# Design review: a nanobody against a Pseudomonas DUF1652 domain-containing protein

Target, a DUF1652 domain-containing protein from Pseudomonas (possibly one domain of it): MFLSALELRNIIESSFLPRRCQCTLSPDLSMTVKVYADGETDHLDLLKTGIDARRLNGCREINELIAGLRTDLQHHYIEPGHTQPMRKAL

Starting nanobody: QVQLQESGGGLVQAGGSLRLSCAASGNIRSILSMGWYRQAPGKEREFVAGIMRGLGPDYADSVKGRFTISRDNAKNTVYLQMNSLKPEDTAVYYCAVLVIVRGSRLGPERYWGQGTQVTVSS

Folding the sequences together gives this model.
């Protein structure tokens, strides 16, 4: 892997600022990206799992990942089987 | 939103050189990456070269050692120096940028240039 896990996570998380974004990498190099809804909540606007970090070998592959995540965020993609916390009423 | 201004294409003999430029302007908070794709007649658009903050330059195998990508951050401009050109390099070259637009809450957006023709004659 040509990037450290920390470098890869920093690139992805900073790309979605000011949105709160958490990128995690499991020991098998499966990556999960979460982008949270605005406000003081744990509600997700994006949950993508199963991203193979071993294939992120350069600028091209990382650009394609980030562009795809932006599209997924626009459509509020949530990986099937995830249960979201309820938003508090205002 | 974001405008891309491409320049530098044209006709050149095999073995010659060209330098492409692409300047990004508009409602830009930051530019995550800039690069070049190309499309020859009857073929799919393919990656040529790219540069991303935090990474070194990246090249398609077919252009390594002949093409050099560089970036002028003060001008939001990317350059592609194309040396030792071959007839198979003939294509329309498209600038591509990944930009965080001011006020956006959806992450980076991709913008494409209109393309510039590069023709390499034997």
């Amino acid at each position: 892997m040509f990037l450290s896990a920390l470098e890869l996570r920093n690139i992805i998380e900073s790309s979605f600022l000011p949105r709160r974004c958490q990128c995690t990498l499991s020991p098998d190099l499966s990556m999960t990206v979460k982008v949270y809804a605005d406000g003081e909540t744990d509600h997700l606007d994006l949950l993508k799992t199963g991203i193979d970090a071993r294939r992120l070998n350069g600028c091209r592959e990382i650009n394609e990942l980030i562009a795809g995540l932006r599209t997924d965020l626009q459509h509020h993609y949530i990986e099937p089987g995830h249960t979201q916390p309820m938003r508090k009423a205002l | 939103q974001v405008q891309l201004q491409e320049s530098g294409g044209g006709l050149v003999q095999a073995g010659g050189s060209l330098r492409l430029s692409c300047a990004a302007s508009g409602n830009i908070r930051s530019i995550l990456s800039m690069g070049w794709y190309r499309q020859a007649p009857g073929k799919e658009r393919e990656f040529v070269a790219g540069i991303m903050r935090g990474l070194g330059p990246d090249y398609a195998d077919s252009v390594k050692g002949r093409f050099t990508i560089s970036r002028d951050n003060a001008k939001n401009t990317v350059y592609l120096q194309m040396n030792s050109l071959k007839p198979e390099d003939t294509a329309v070259y498209y600038c591509a940028v990944l930009v965080i637009v001011r006020g956006s809450r959806l992450g980076p957006e991709r913008y494409w240039g209109q393309g510039t023709q590069v023709t390499v004659s034997s």

The site is mostly helical. In the starting model, binder Leu32, Met52, Leu98 and Pro108 cover target Ile62, Ile66 and their neighbors, while binder Leu55 rests on target Leu3 and Ile11. The binder's CDR3 loop also meets target Arg70 and the target loops carrying Arg19 and Asp38.

Residues are numbered sequentially along each chain, not by an antibody scheme. Every structure and outcome here is computed rather than measured. Each variant mutates the binder and is compared with the baseline, the best design so far.

## 1. Position 98

The variant puts isoleucine in place of Leu98, a CDR3 residue lying against target Asn63 and Ile66. Predicted affinity falls, and leucine stays. Ile98 reaches only Asn63. Binder Leu32 also trades target Ile66 for Ser15, and binder Leu106 loses target Arg70 and Leu73. Branching next to the backbone probably suits this spot poorly.

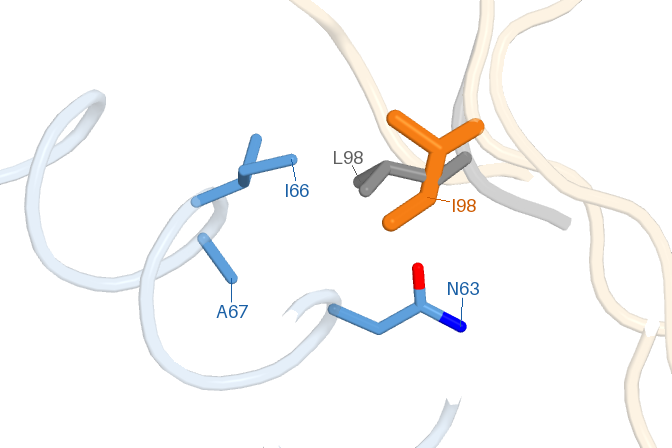
Isoleucine (orange) in place of Leu98 (gray), with target Asn63, Ile66 and Ala67 (blue). Dashes in these pictures mark polar contacts in a single prediction; the text follows the consensus of the predictions, so the two can differ.

## 2. Positions 33, 55 and 105

Three mutations come together: proline in place of Ser33, arginine in place of Leu55 and tyrosine in place of Arg105. Ser33 hydrogen-bonds to target Asn63, Leu55 touches target Leu3 and Ile11, and Arg105 forms a salt bridge with target Asp38.

The set is predicted to destabilize the complex severely and is discarded. No reliable pose emerges. Losing the serine hydroxyl or putting charge on a nonpolar patch could be responsible, but the effects are not separated.

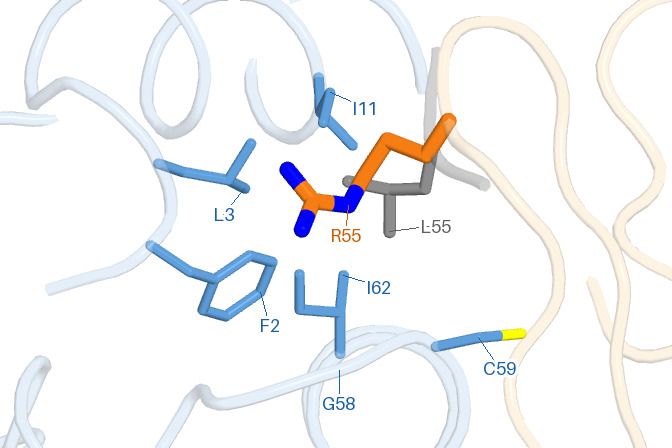
Arginine in place of Leu55, overlaid on the earlier pose near target Leu3, Ile11 and Ile62.

## 3. Positions 29, 50 and 55

This variant has aspartate in place of both Arg29 and Gly50, and isoleucine in place of Leu55. Arg29 hydrogen-bonds to the backbone of target Leu17, Gly50 grazes target Cys59, and Leu55 covers target Leu3 and Ile11.

Predicted affinity falls sharply, so the baseline stands. The binder cannot be placed with confidence. A carboxylate may be hard to accommodate at position 50, though any of the three mutations could contribute.

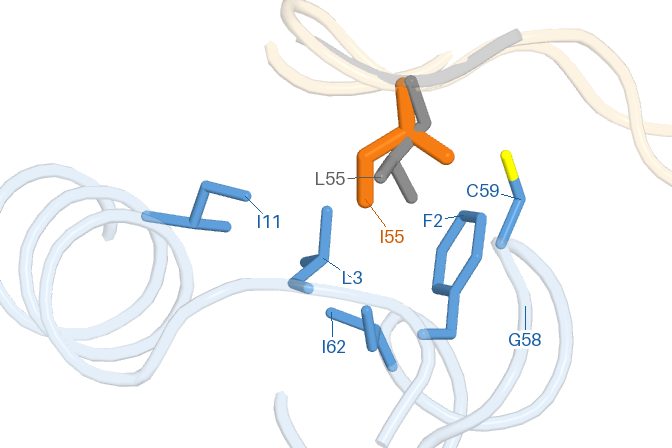
Isoleucine in place of Leu55, near target Leu3, Ile11 and Ile62.

## 4. Position 32

Glycine goes in place of Leu32, which sits in CDR1 against target Ile66. The mutation is predicted to destabilize the complex and is dropped. Gly32 makes no lasting contact, and binder Leu106 loses target Leu73. Removing the side chain probably leaves a gap in the hydrophobic cover over Ile66.

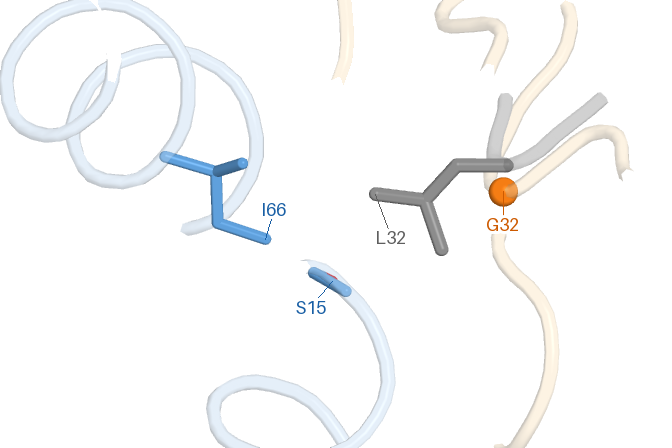
Glycine in place of Leu32, with target Ser15 and Ile66.

## 5. Position 106

The mutation is phenylalanine in place of Leu106, a CDR3 residue lying along target Arg70, Leu73 and Gln74. Predicted affinity falls, and leucine is retained. The ring touches the same three residues, so the contacts do not explain the loss. A flat, bulkier group may fit this helical surface less well.

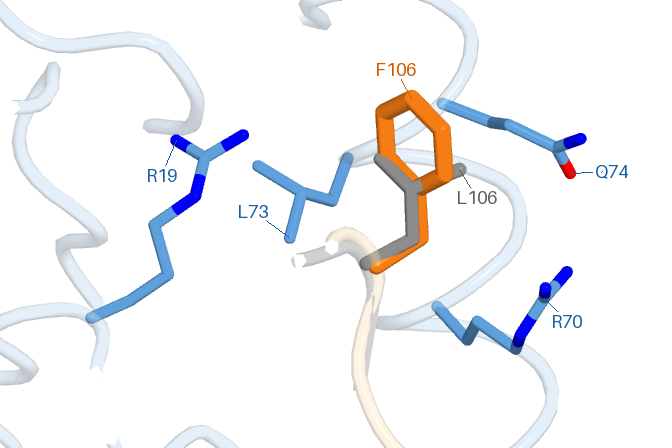
Phenylalanine in place of Leu106, with target Arg70, Leu73 and Gln74.

## 6. Position 101

Here CDR3 takes leucine in place of Val101, which has no persistent contact with the target. Predicted affinity rises, and Leu101 joins the baseline. Leucine makes no steady contact either, leaving the gain unexplained, although an effect on loop shape is possible.

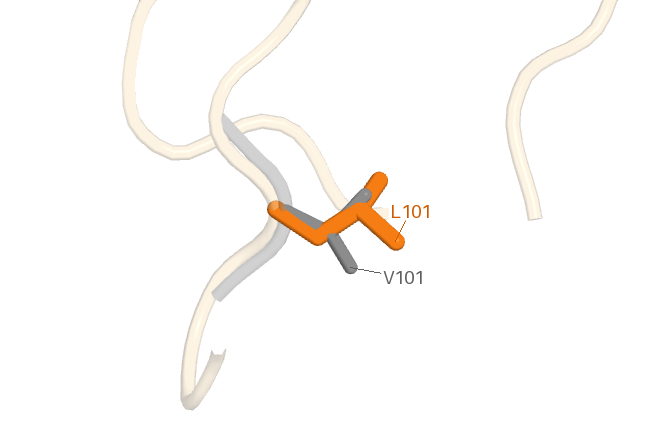
Leucine in place of Val101, with no target residue near enough to draw.

## 7. Position 98

This variant carries methionine in place of Leu98, the neighbor of target Asn63 and Ile66. It is predicted to stabilize the complex and becomes the baseline.

Met98 lies against target Ile66 and Ala67. Elsewhere, binder Met52 gains target Ile11, while binder Pro108 loses a contact with target Phe16. Methionine beats leucine here and isoleucine trails it, which suggests that a long, flexible chain settles against the helix more easily than a branched one.

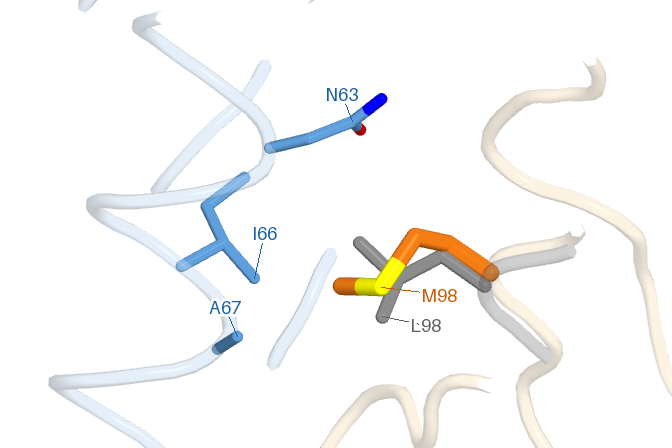
Methionine in place of Leu98, with target Asn63, Ile66 and Ala67.

## 8. Positions 54, 55 and 104

The mutations are aspartate in place of Gly54, methionine in place of Leu55 and valine in place of Ser104. Gly54 has no regular partner, Leu55 touches target Leu3 and Ile11, and Ser104 skims target Leu17 and Pro18.

Together they are predicted to destabilize the complex, and none is kept. Met55 adds target Gly58 and Ile62, Asp54 finds no steady partner, and Val104 only brushes target Pro18. Binder Arg53 and Arg105 gain contacts, but binder Arg29 loses its hydrogen bond to target Leu17. That loss, or the loss of glycine's flexibility in CDR2, may outweigh the extra packing.

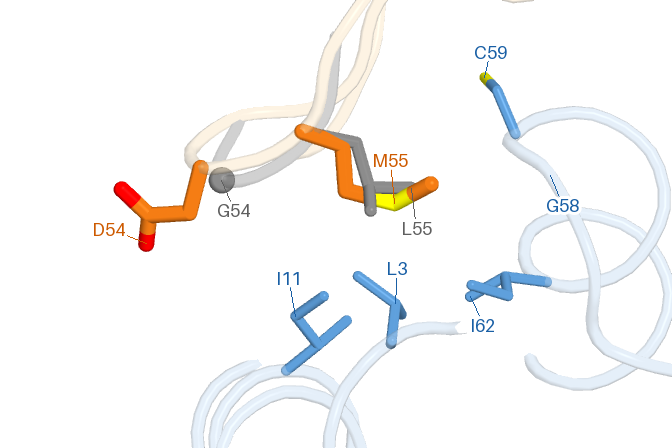
Methionine in place of Leu55 and aspartate in place of Gly54, with target Leu3, Ile11, Gly58 and Ile62.

## 9. Position 107

Lysine goes in place of Gly107, a CDR3 residue whose backbone hydrogen-bonds to target Arg70. Predicted affinity falls steeply, and glycine stays. There is no trustworthy pose to inspect. A side chain may crowd the target or disfavor a backbone bend that glycine allows.

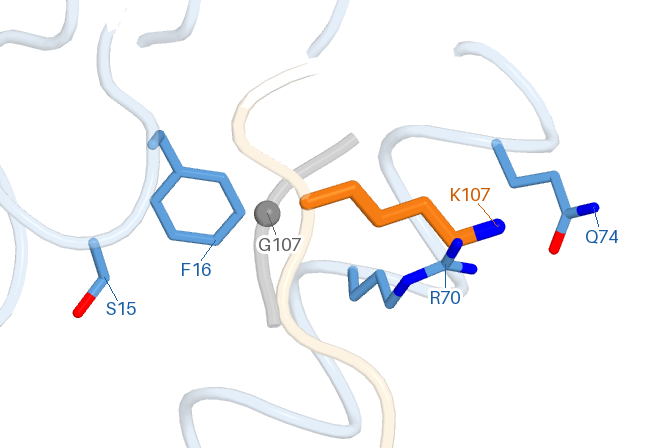
Lysine in place of Gly107, overlaid on the earlier pose near target Ser15, Phe16 and Arg70.

## 10. Position 105

The variant puts methionine in place of Arg105 in CDR3. Arginine pairs with target Asp38 and makes a backbone hydrogen bond to target Arg19, whose positive charge lies near its own.

Predicted affinity is about the same, so the baseline stands. Met105 keeps the backbone bond and rests on target Pro18, Arg19 and Asp38. New packing and relief from repulsion plausibly offset the lost salt bridge.

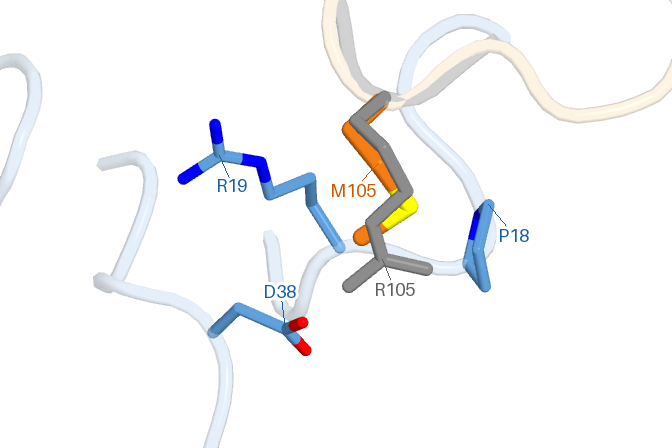
Methionine in place of Arg105, with target Pro18, Arg19 and Asp38.

## 11. Position 105

Next is tyrosine in place of Arg105, the partner of target Arg19 and Asp38. The predicted stability of the complex hardly changes, and arginine remains. Tyr105 makes the same contacts as methionine, so the backbone bond may matter more than the side chain. The result also points to the other two mutations as the likelier trouble in variant 2.

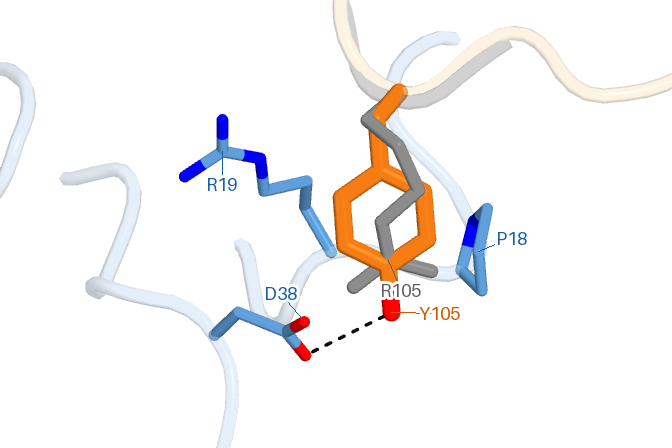
Tyrosine in place of Arg105, with target Pro18, Arg19 and Asp38.

## 12. Position 107

This variant has glutamate in place of Gly107, whose backbone bonds to target Arg70. It is predicted to destabilize the complex greatly and is set aside. No dependable pose results, even though glutamate could in principle pair with arginine. With both charges faring badly, space or backbone geometry is the likelier constraint.

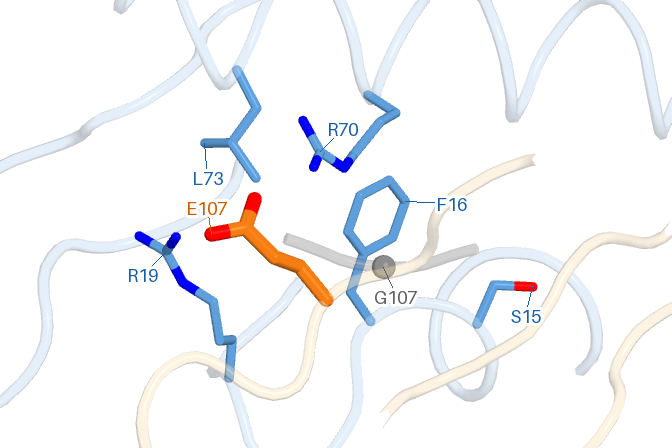
Glutamate in place of Gly107, near target Ser15, Phe16 and Arg70.

## 13. Position 107

Glutamine in place of Gly107 brings a neutral side chain to the backbone contact with target Arg70. Predicted affinity falls far below the baseline, which is retained. The binder's placement is again uncertain, supporting the inference that charge is not the main problem.

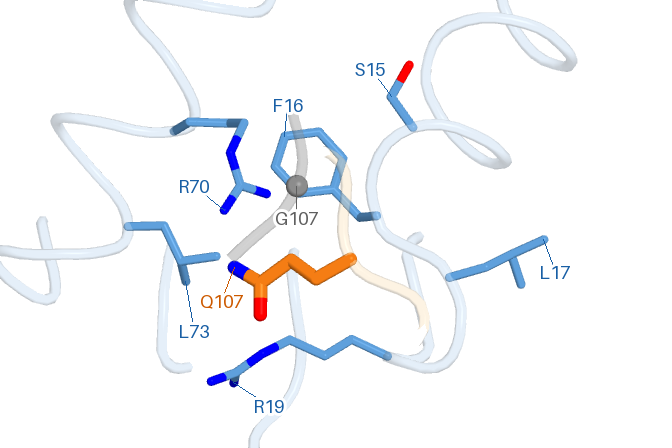
Glutamine in place of Gly107, near target Phe16, Arg70 and Leu73.

## 14. Position 109

The mutation is aspartate in place of Glu109, a CDR3 residue that leans on target Arg70 and forms a salt bridge with it. Predicted affinity holds roughly level, and glutamate stays. Asp109 preserves both interactions, so either chain length apparently brings the charge within reach.

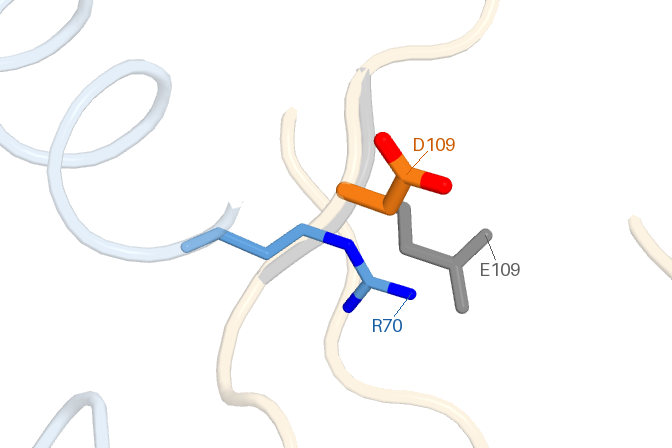
Aspartate in place of Glu109, with target Arg70.

## 15. Position 52

CDR2 takes leucine in place of Met52, which touches target Ile11, Cys59, Ile62 and Asn63. Little changes in predicted affinity, and the mutation is not adopted. Leu52 loses only Asn63, suggesting that the three nonpolar partners are the ones that count.

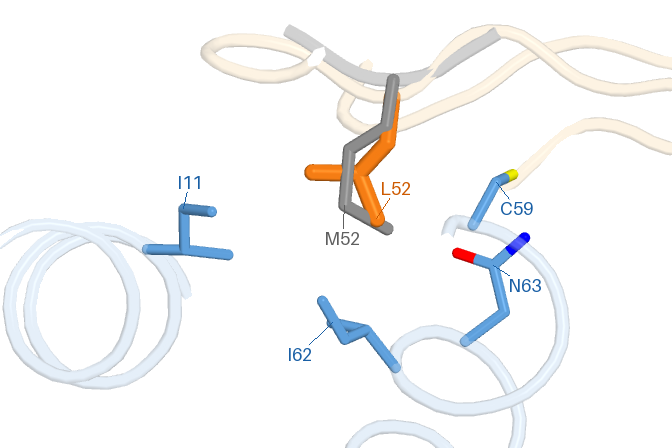
Leucine in place of Met52, with target Ile11, Cys59, Ile62 and Asn63.

## 16. Positions 32, 52 and 105

The variant combines phenylalanine in place of Leu32, isoleucine in place of Met52 and methionine in place of Arg105. Leu32 touches target Ile66, Met52 spans target Ile11, Cys59, Ile62 and Asn63, and Arg105 engages target Arg19 and Asp38.

The combination is predicted to stabilize the complex, and all three mutations enter the baseline. Phe32 bridges target Ile11 and Ile66, Ile52 keeps target Cys59 and Ile62, and Met105 repeats its contacts from variant 10. Binder Arg53 gains a hydrogen bond to target Ser14, and binder Phe47 reaches target Cys59. Binder Asp58 picks up target Met1 but loses its bond to the backbone of target Arg60.

Met105 alone makes little difference, so the larger ring at position 32 is a plausible source of the gain. Neither Phe32 nor Ile52 is tested alone, however, and the mutations may act together.

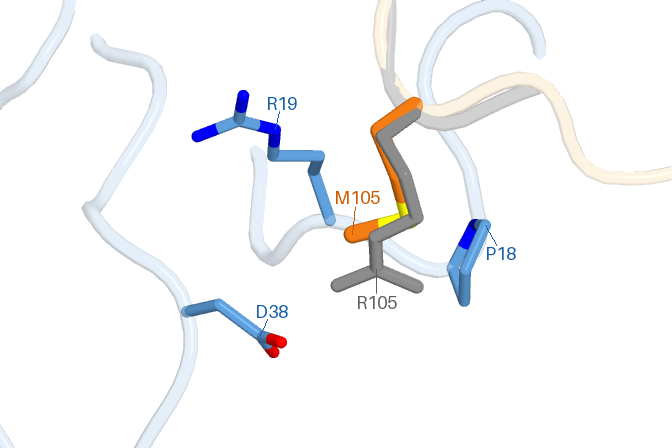
Methionine in place of Arg105, beside target Pro18, Arg19 and Asp38.

## 17. Position 108

Isoleucine goes in place of Pro108, which sits in CDR3 against target Ser15 and Ile66. A large fall in predicted affinity follows, and proline is kept. The model yields no reliable pose. Since isoleucine is also nonpolar, proline's compact ring and backbone restraint are probably what the loop needs.

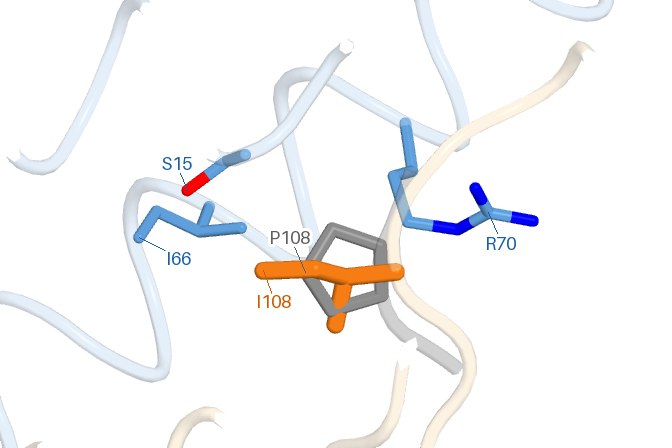
Isoleucine in place of Pro108, with target Ser15, Ile66 and Arg70.

## 18. Position 107

This variant carries threonine in place of Gly107, the backbone partner of target Arg70. It is predicted to destabilize the complex strongly, leaving the baseline unchanged. No pose is well supported. Positive, negative and neutral side chains all fare badly, even this short one, which suggests a need for glycine's minimal size or backbone freedom.

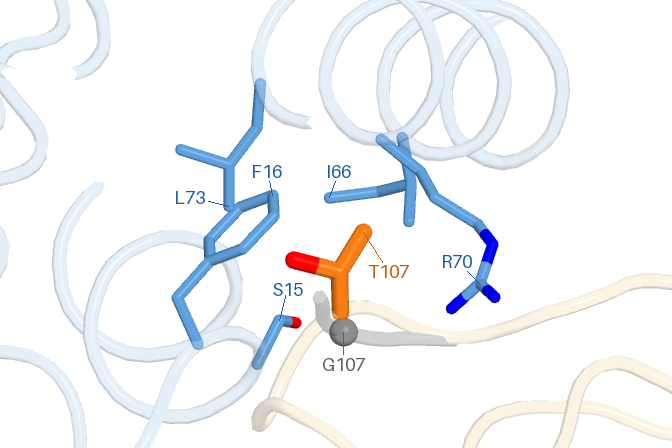
Threonine in place of Gly107, overlaid on the earlier pose near target Phe16, Ile66 and Arg70.

## The resulting design and what the target favors

The best design is variant 16: QVQLQESGGGLVQAGGSLRLSCAASGNIRSIFSMGWYRQAPGKEREFVAGIIRGLGPDYADSVKGRFTISRDNAKNTVYLQMNSLKPEDTAVYYCAVMVILRGSMLGPERYWGQGTQVTVSS

It differs from the start by Phe32, Ile52, Met98, Leu101 and Met105. Its predicted affinity is far higher, and its interface is modelled with confidence.

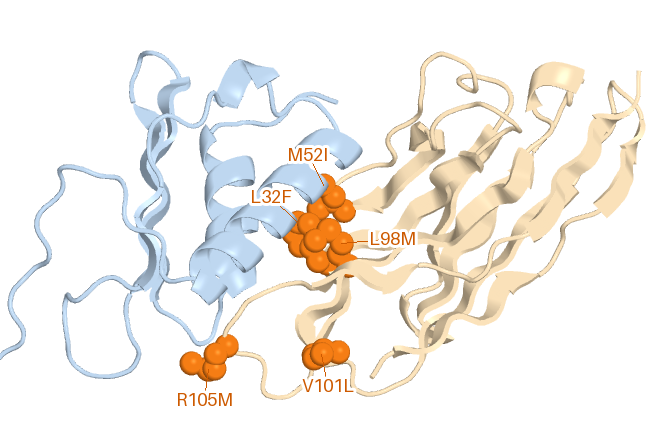
The final complex, with the target pale blue, the binder pale orange and the mutated side chains as orange spheres.

The predictions favor hydrophobic cover over target Ile11, Ile62 and Ile66. On the binder, that means a substantial nonpolar side chain at 32, methionine over leucine or isoleucine at 98, and a nonpolar residue at 52, where there is some latitude. Binder Leu55 extends this cover, and its replacements appear only in unfavorable combinations. Binder Leu101 is favored despite lacking a steady contact. Hydrogen bonds from binder Arg29, Ser33, Arg53 and Asp58 accompany the packing, though their individual worth is untested.

The clearest predicted preferences surround target Arg70, where the binder does best with leucine over phenylalanine at 106, glycine at 107 and proline at 108. Either acidic residue serves at 109. Binder position 105 accepts arginine, methionine or tyrosine, each keeping the backbone bond to target Arg19. The predictions argue against stripping the side chain from binder position 32 and, most strongly, against replacing binder Gly107 or Pro108.